# Variants of an antibody Fv against an addiction module antitoxin

The target is an addiction module antitoxin from Pseudomonadota.

Target sequence: MTRVSKEFIHEGRYCAEVQVELIEDDTAWSPYLSPAEVRKLECAREALRRGDLTEAAKYGRVFELMPVAAE

Starting Fv, numbered sequentially along each chain: VH: EVQLVQSGAEVKKPGESLKISCKGSGYLFSPYYTAWVRQMPGKGLEWMGMIWLLVSDIRYSPSFQGQVTISADKSITTAYLQWSSLKASDTAMYYCARPGLPPSPAIQYWGQGTLVTVSS VL: DIVMTQTPLSSPVTLGQPASISCRSSQSLLDSKGNNYLSWLQQRPGQPPRLLIYKASTRASGVPDRFSGSGAGTDFTLKISRVEAEDVGVYYCMQSLELPVTFGGGTKVEIK

Computed backbone of the complex, before any changes:
Amino acid sequence: MTRVSKEFIHEGRYCAEVQVELIEDDTAWSPYLSPAEVRKLECAREALRRGDLTEAAKYGRVFELMPVAAE
Amino acid sequence: EVQLVQSGAEVKKPGESLKISCKGSGYLFSPYYTAWVRQMPGKGLEWMGMIWLLVSDIRYSPSFQGQVTISADKSITTAYLQWSSLKASDTAMYYCARPGLPPSPAIQYWGQGTLVTVSS
Amino acid sequence: DIVMTQTPLSSPVTLGQPASISCRSSQSLLDSKGNNYLSWLQQRPGQPPRLLIYKASTRASGVPDRFSGSGAGTDFTLKISRVEAEDVGVYYCMQSLELPVTFGGGTKVEIK
């Protein structure tokens, strides 16, 4: 059984909203992420760190953070 | 390079409060549990509990439930262990650790330990 | 709680000779997929624990091949084929199949 959650990754002036699947089973560690889902988050972070927004966008919505009071 | 760096040694009196910290670096903090392990002087290891911030999951060993509070601050990638009123029996080394993911949550990464001494 | 029982409590050994440490759990540590949730830790004097073996028999990165783990279910063994001076310390088995995570009582390895 799985359910969906969102994790936000912030690197510099960028943020990625990444959807991940939580594994809900009968084990004592439930809920948890599979190694593949954790790697997805790591890949998104790495892409943001090097400014590769096209690659980061494969993992979820990507936002550029702007100062609220900027003119 | 995954690192867990704990706050420094503490010398306290019974009845005082205390909050010790464990800062994680070199990895994404929220998808992993951070666990606390006690080692009383000359004794073995005892799992106290753990926290997972992605879904705000905090779990305690029955032996420690109600005795300590586990918390974390995602913005500074730091987990905490705290007592509202220390006892002399709380004298121990406290480790933080990061368990691996199922199906084998082995503990590859350990903090250096925080020695807490509680004496009158 | 799963009780972990280690023997011996102390293992004085001559340099270059083997050491063997036994760990028994009060219930099987196998999950439905056949994974053993058993780890071995080394704690050198004055240091935090160090992972040696996980999944009963898999060596962690950087662990010398003189360390080996075996066993399944409820009975597990850690072997050091030729004890070196840096192997002095306390060894713990650890189960992570169920919460709370529990540890064996420890086995002190020392050079005689």

All structures and outcomes here are computed predictions, and none has been confirmed by experiment.

(1) After the swap of VH Pro105 to Ser in CDR-H3, predicted binding remains comparable to that of the starting Fv. The proline rests against Trp29, in a loop of the target. Serine keeps that contact and adds a hydrogen bond to the same residue, while VL Leu99 loses its packing against it. The gain and loss may offset each other, and the starting Fv remains the working design.

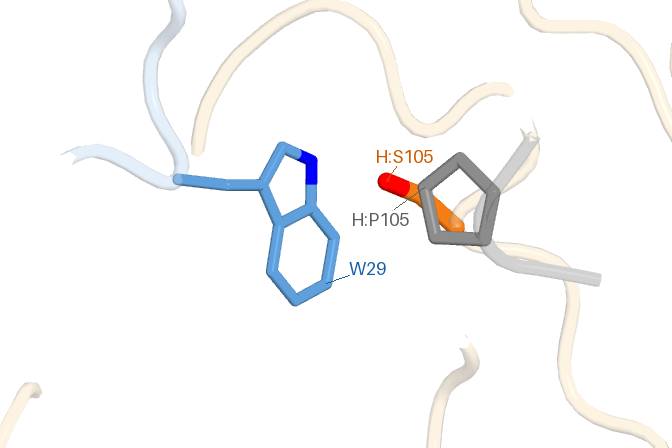
VH Pro105 to Ser beside target Trp29, with the old side chain in gray, the new one in orange and the target in blue. Here and below, any dashes link polar atoms that lie close in one sampled model; the text follows the consensus of the predictions, so the two can differ.

(2) With VH Met50 to Trp and VH Leu54 to Trp together in CDR-H2, modelled binding holds. Leu54 lies against target Glu7 and Leu22. The larger Trp54 keeps both, reaches target Val20, Leu33 and Leu41, and forms a hydrogen bond with target Ser5. Trp50, however, gives up the methionine's contact with target Trp29 and finds no lasting replacement. The effects may cancel, but neither swap is tested alone, and neither is kept.

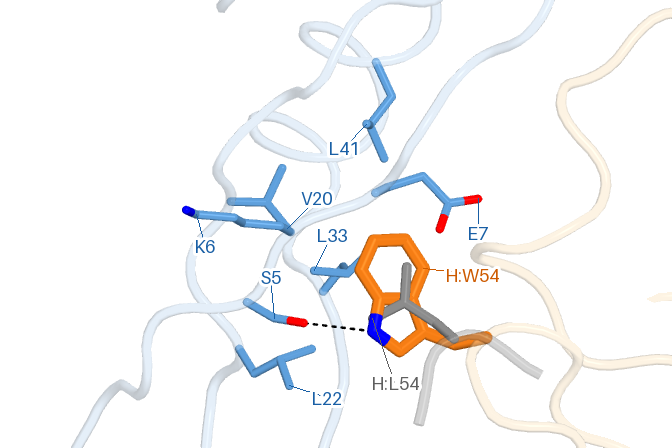
VH Leu54 to Trp among target Ser5, Glu7, Val20, Leu22, Leu33 and Leu41.

(3) The complex bearing VH Pro31 to Asp, in CDR-H1, is likely looser than with the working design. Proline touches Val38 on a target helix, whereas aspartate sits against target Leu33 and close to target Glu7. Repulsion between the carboxylates is a plausible cause, as is the cost of placing a charge beside nonpolar side chains. The proline stays.

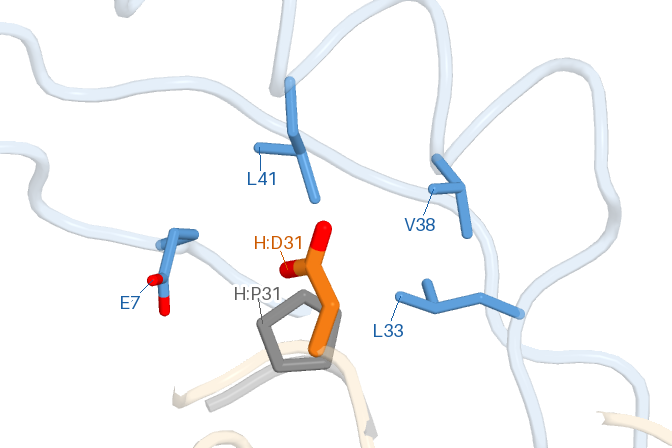
VH Pro31 to Asp with target Glu7, Leu33, Val38 and Leu41.

(4) After VH Leu28 to Arg in CDR-H1, predicted binding deteriorates sharply. Leucine lies along the target helix against Leu41, Glu42 and Arg45. The variant cannot be placed reliably on the target, so its contacts are unknown. The original site suggests that a long, positively charged side chain is a poor match for target Leu41 and may be repelled by target Arg45. The swap is dropped.

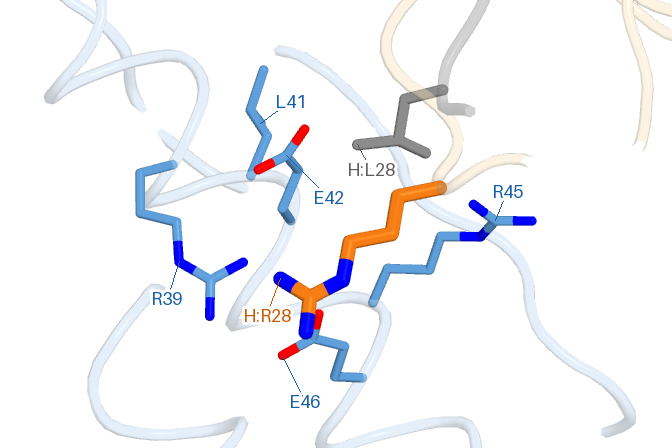
VH Leu28 to Arg, superimposed on the earlier design's pose, near target Leu41, Glu42 and Arg45.

(5) Binding with VL Leu99 to Ile, in CDR-L3, is expected to hold. Leucine contacts target Ala28 and Trp29, while isoleucine, equal in size but branched closer to the backbone, contacts only Trp29. The contact with the alanine therefore seems to contribute little. The working design keeps leucine.

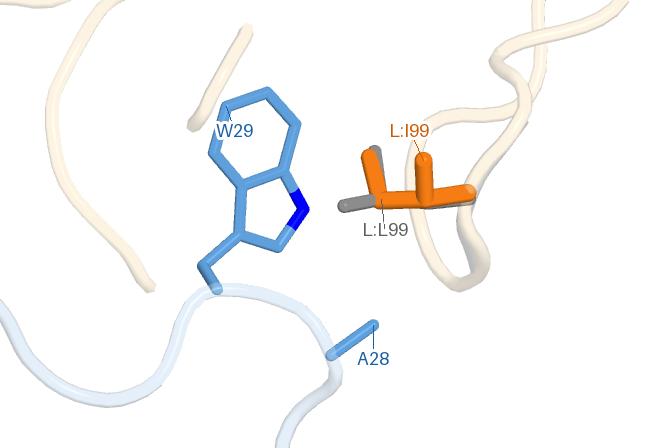
VL Leu99 to Ile beside target Ala28 and Trp29.

(6) With VH Leu28 to Ile in CDR-H1 and VH Val55 to Leu in CDR-H2, the modelled complex is likely tighter than with the working design. Ile28 retains target Leu41 and Glu42 and exchanges target Arg45 for Ile9, on a strand. Val55 only grazes target Arg3, Leu22 and Pro31, whereas the longer Leu55 settles against Leu22. Both swaps bring aliphatic side chains together, which may bury nonpolar surface more effectively, but their contributions cannot be separated. Both enter the working design.

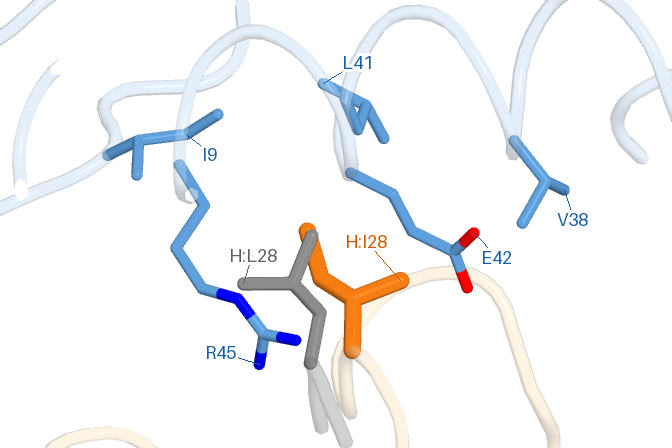
VH Leu28 to Ile with target Ile9, Val38, Leu41, Glu42 and Arg45.

(7) Following VH Trp52 to Phe in CDR-H2, computed binding remains comparable. Tryptophan covers Pro31, Tyr32 and Leu33 of the target loop, while the smaller ring only brushes Pro31 and Leu33. Neighbouring residues may compensate, since VH Pro31 gains contact with target Leu33 and VH Leu55 with target Arg3 and Pro31. The tryptophan is retained.

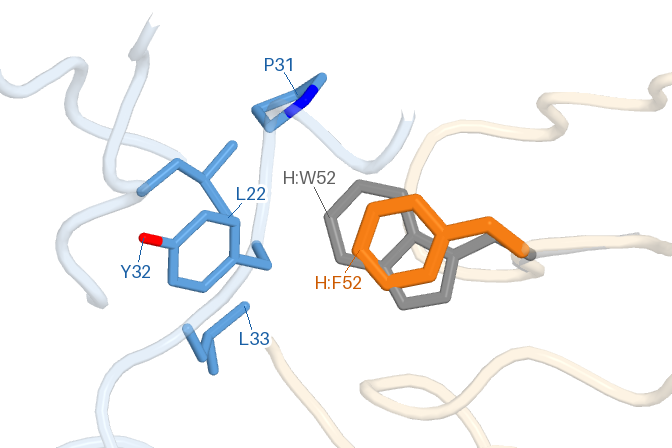
VH Trp52 to Phe with target Leu22, Pro31, Tyr32 and Leu33.

(8) Predicted binding with VH Pro31 to Ala, in CDR-H1, improves. In the working design the proline touches target Val38 and Leu41, and alanine keeps only Val38. Elsewhere, framework residue VH Lys74 gains a hydrogen bond to the backbone of target Phe8, and VH Trp52 loses contact with target Leu33. Removing the proline ring may let the binder seat itself differently, without the charge that aspartate brings in step 3. Alanine is carried forward.

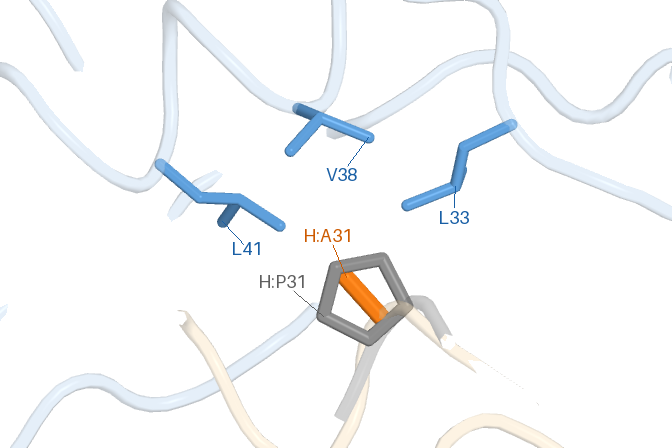
VH Pro31 to Ala near target Leu33, Val38 and Leu41.

(9) When VH Trp52 to Phe is applied to the design that now carries VH Ala31, the complex is expected to be no different in strength. The ring at position 52 exchanges target Pro31 and Tyr32 for target Leu22. VH Ala31 also loses target Val38, and VL Leu99 loses target Trp29. As in step 7, the site seems to accept a smaller aromatic residue, although the contacts rearrange differently. The swap is not adopted.

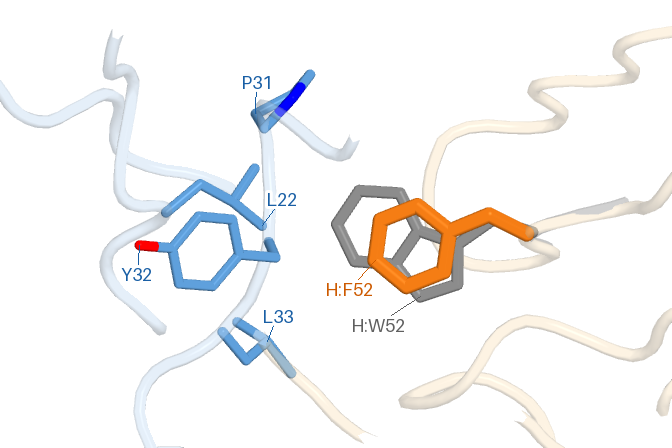
VH Trp52 to Phe in the VH Ala31 background, with target Leu22, Pro31, Tyr32 and Leu33.

(10) After VH Pro102 to Tyr in CDR-H3, modelled binding stays at about the same level. Tyrosine preserves the proline's contacts with target Trp29 and Tyr32 and extends to target Thr27. VH Trp52 regains target Leu33, and VH Leu101 meets target Pro35 and Val38, but the hydrogen bond between VL Ser32 and target Asp26 disappears. That polar loss may balance the added packing. Proline remains in place.

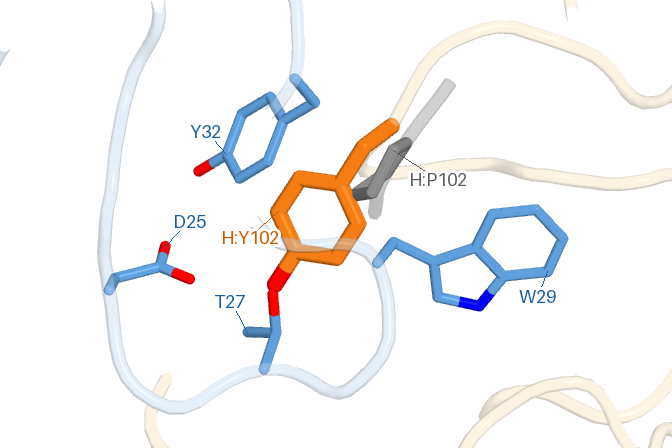
VH Pro102 to Tyr with target Asp25, Thr27, Trp29 and Tyr32.

(11) With VH Arg59 to Phe in CDR-H2, binding is predicted to hold. Arginine forms hydrogen bonds to the backbone of target Ala28 and Ser30. The phenylalanine side chain cannot make these bonds and has no persistent contact with the target, although VL Leu99 picks up target Ala28. The bonds may be worth little overall, as is common where water can take their place. Arginine stays.

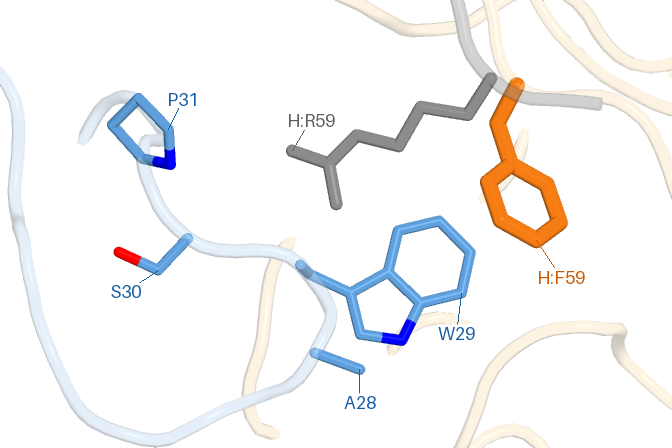
VH Arg59 to Phe beside target Ala28, Trp29, Ser30 and Pro31.

(12) The complex bearing VH Pro105 to Val, in CDR-H3, is predicted to be about as tight as with the working design. Valine does not maintain the proline's contact with target Trp29. VH Tyr33 and VH Pro102 also lose that residue, and VH Leu54 loses target Leu22. In return, VH Tyr33 forms a hydrogen bond to the backbone of target Pro31, VH Trp52 reaches target Leu33, and VH Leu101 reaches target Pro35. The contacts appear to be redistributed without net benefit, and the swap is set aside.

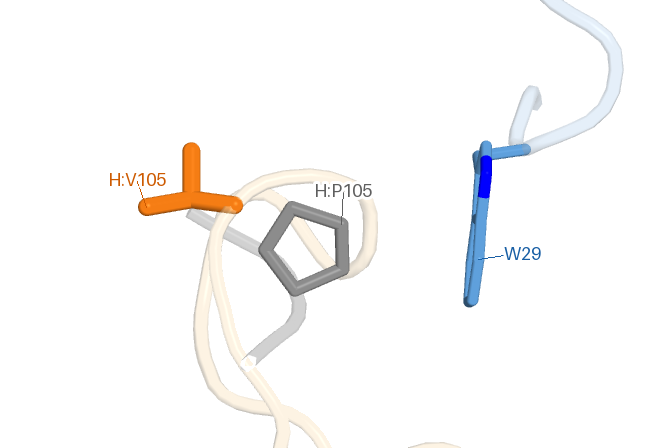
VH Pro105 to Val beside target Trp29.

(13) After VL Ser96 to Thr in CDR-L3, computed binding remains comparable. Both residues lie against target Trp29 and form a backbone hydrogen bond with it. Such a bond need not depend on the side chain, and threonine's extra methyl group finds no new partner. The working design keeps serine.

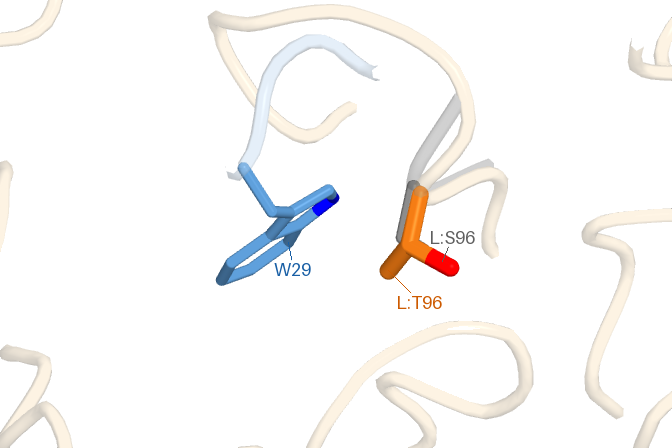
VL Ser96 to Thr beside target Trp29.

(14) Predicted binding with VH Trp52 to Phe and VL Leu99 to Ile combined holds. Phe52 again leaves target Pro31 and Tyr32 for target Leu22, and VH Ala31 loses target Val38. Ile99 contacts target Trp29 just as leucine does. These conservative swaps, each neutral in earlier steps, show no sign of reinforcing each other, and neither is carried forward.

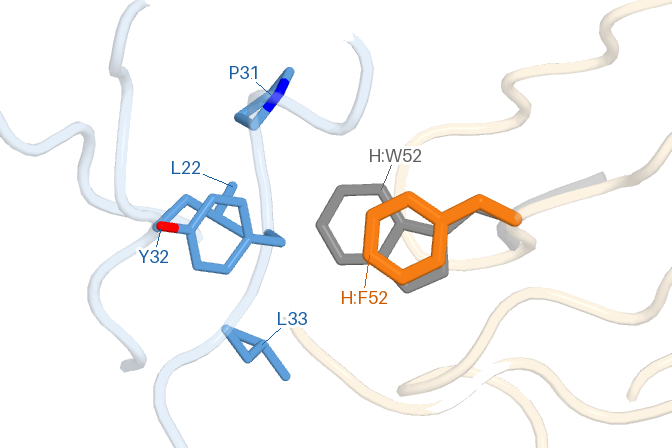
VH Trp52 to Phe in the paired variant, with target Leu22, Pro31, Tyr32 and Leu33.

(15) With VH Arg59 to Ile in CDR-H2, the modelled complex is likely no tighter or looser than with the working design. The hydrogen bonds to the backbone of target Ala28 and Ser30 are lost again, and isoleucine makes no stable contact of its own. No compensating contact appears this time, which supports the inference from step 11 that these bonds are dispensable. The working design is unchanged.

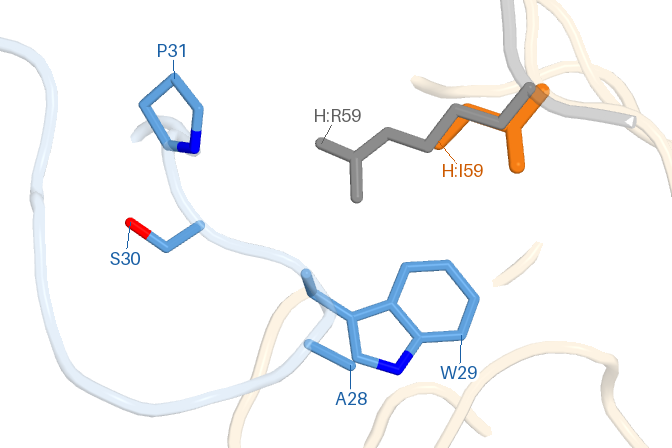
VH Arg59 to Ile beside target Ala28, Trp29, Ser30 and Pro31.

(16) After VH Tyr27 to Gln in CDR-H1, predicted binding deteriorates greatly. Tyr27 forms a hydrogen bond to target Arg45 through its backbone, whereas Gln27 makes only glancing contact with target Glu42 and Arg45. Glutamine has the same backbone groups, so the side chain presumably acts indirectly. The aromatic ring may hold CDR-H1 in a shape that fits the helix, although the contacts alone do not explain so large a loss. Tyrosine is retained.

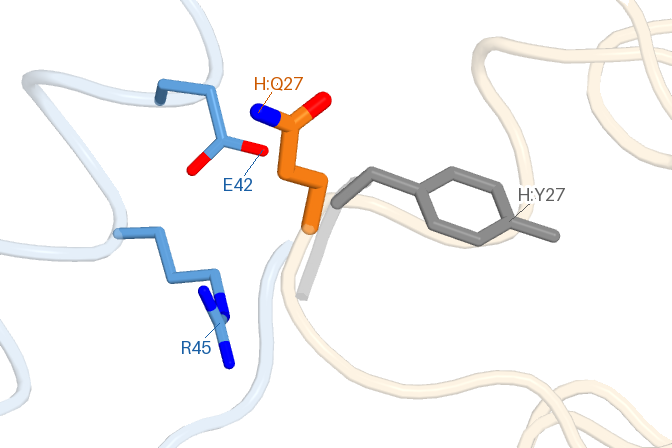
VH Tyr27 to Gln near target Glu42 and Arg45.

(17) Binding with VH Tyr33 to Trp, in CDR-H1, is predicted to improve. Both side chains rest against target Trp29, so a change of partner does not explain the gain. The broader indole ring may cover more of the target's tryptophan or fill the space beside it more closely. The swap joins the working design.

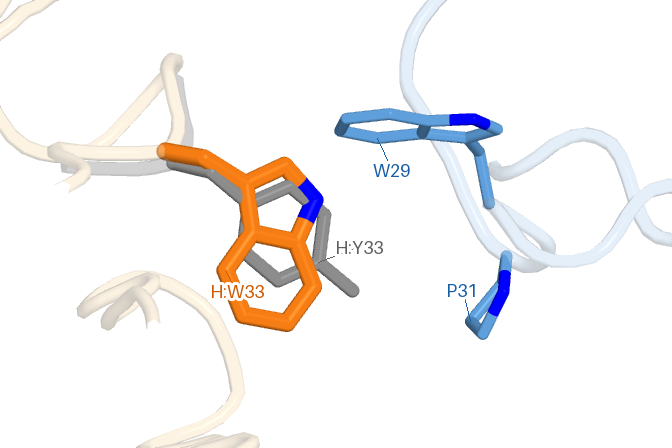
VH Tyr33 to Trp with target Trp29 and Pro31.

The working design after step 17 is the best of the series and is predicted to bind far better than the starting Fv. It carries four swaps, all in VH: Leu28 to Ile, Pro31 to Ala, Tyr33 to Trp and Val55 to Leu. Its interface is modelled with confidence.

Final Fv: VH: EVQLVQSGAEVKKPGESLKISCKGSGYIFSAYWTAWVRQMPGKGLEWMGMIWLLLSDIRYSPSFQGQVTISADKSITTAYLQWSSLKASDTAMYYCARPGLPPSPAIQYWGQGTLVTVSS VL: DIVMTQTPLSSPVTLGQPASISCRSSQSLLDSKGNNYLSWLQQRPGQPPRLLIYKASTRASGVPDRFSGSGAGTDFTLKISRVEAEDVGVYYCMQSLELPVTFGGGTKVEIK

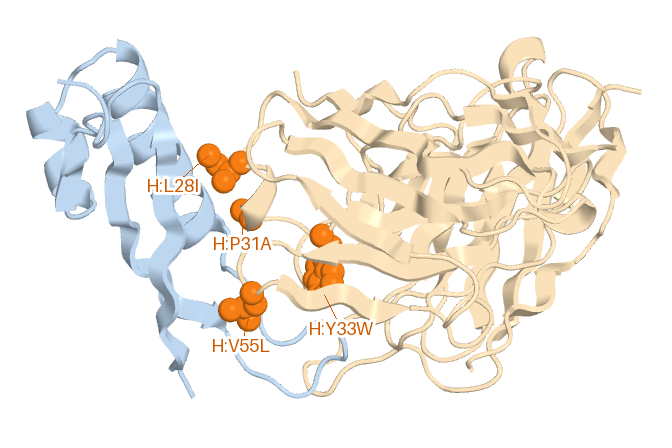
The whole final complex, with the target in pale blue, the binder in pale orange and the side chains that differ from the start as orange spheres.

The predictions favor a binder that surrounds target Trp29 with aromatic and other nonpolar side chains. VH Trp33, Met50, Pro99, Pro102 and Pro105 do this together with VL Leu99 and Val101, while VL Ser96 supplies a backbone hydrogen bond. Tryptophan is preferred to tyrosine at VH position 33. Nearby, VH Trp52, Leu54 and Leu55 cover the patch formed by target Leu22, Pro31, Tyr32 and Leu33, and either tryptophan or phenylalanine serves at position 52.

Along the target helix, the favored CDR-H1 has tyrosine at VH position 27, a branched aliphatic residue at 28 and a small, uncharged alanine at 31. The advantage of VH Ile28 is seen only together with VH Leu55. The final model also pairs VH Ser30 and Lys74 with target Glu7, and VL Ser32 with target Asp26, although no swap tests these binder positions.

The swaps to avoid all lie in CDR-H1: glutamine in place of the ring at VH position 27, arginine at 28, and aspartate at 31 near target Glu7. VH positions 59, 102 and 105 and VL positions 96 and 99 tolerate the alternatives tried, but extra contacts there do not by themselves improve predicted binding.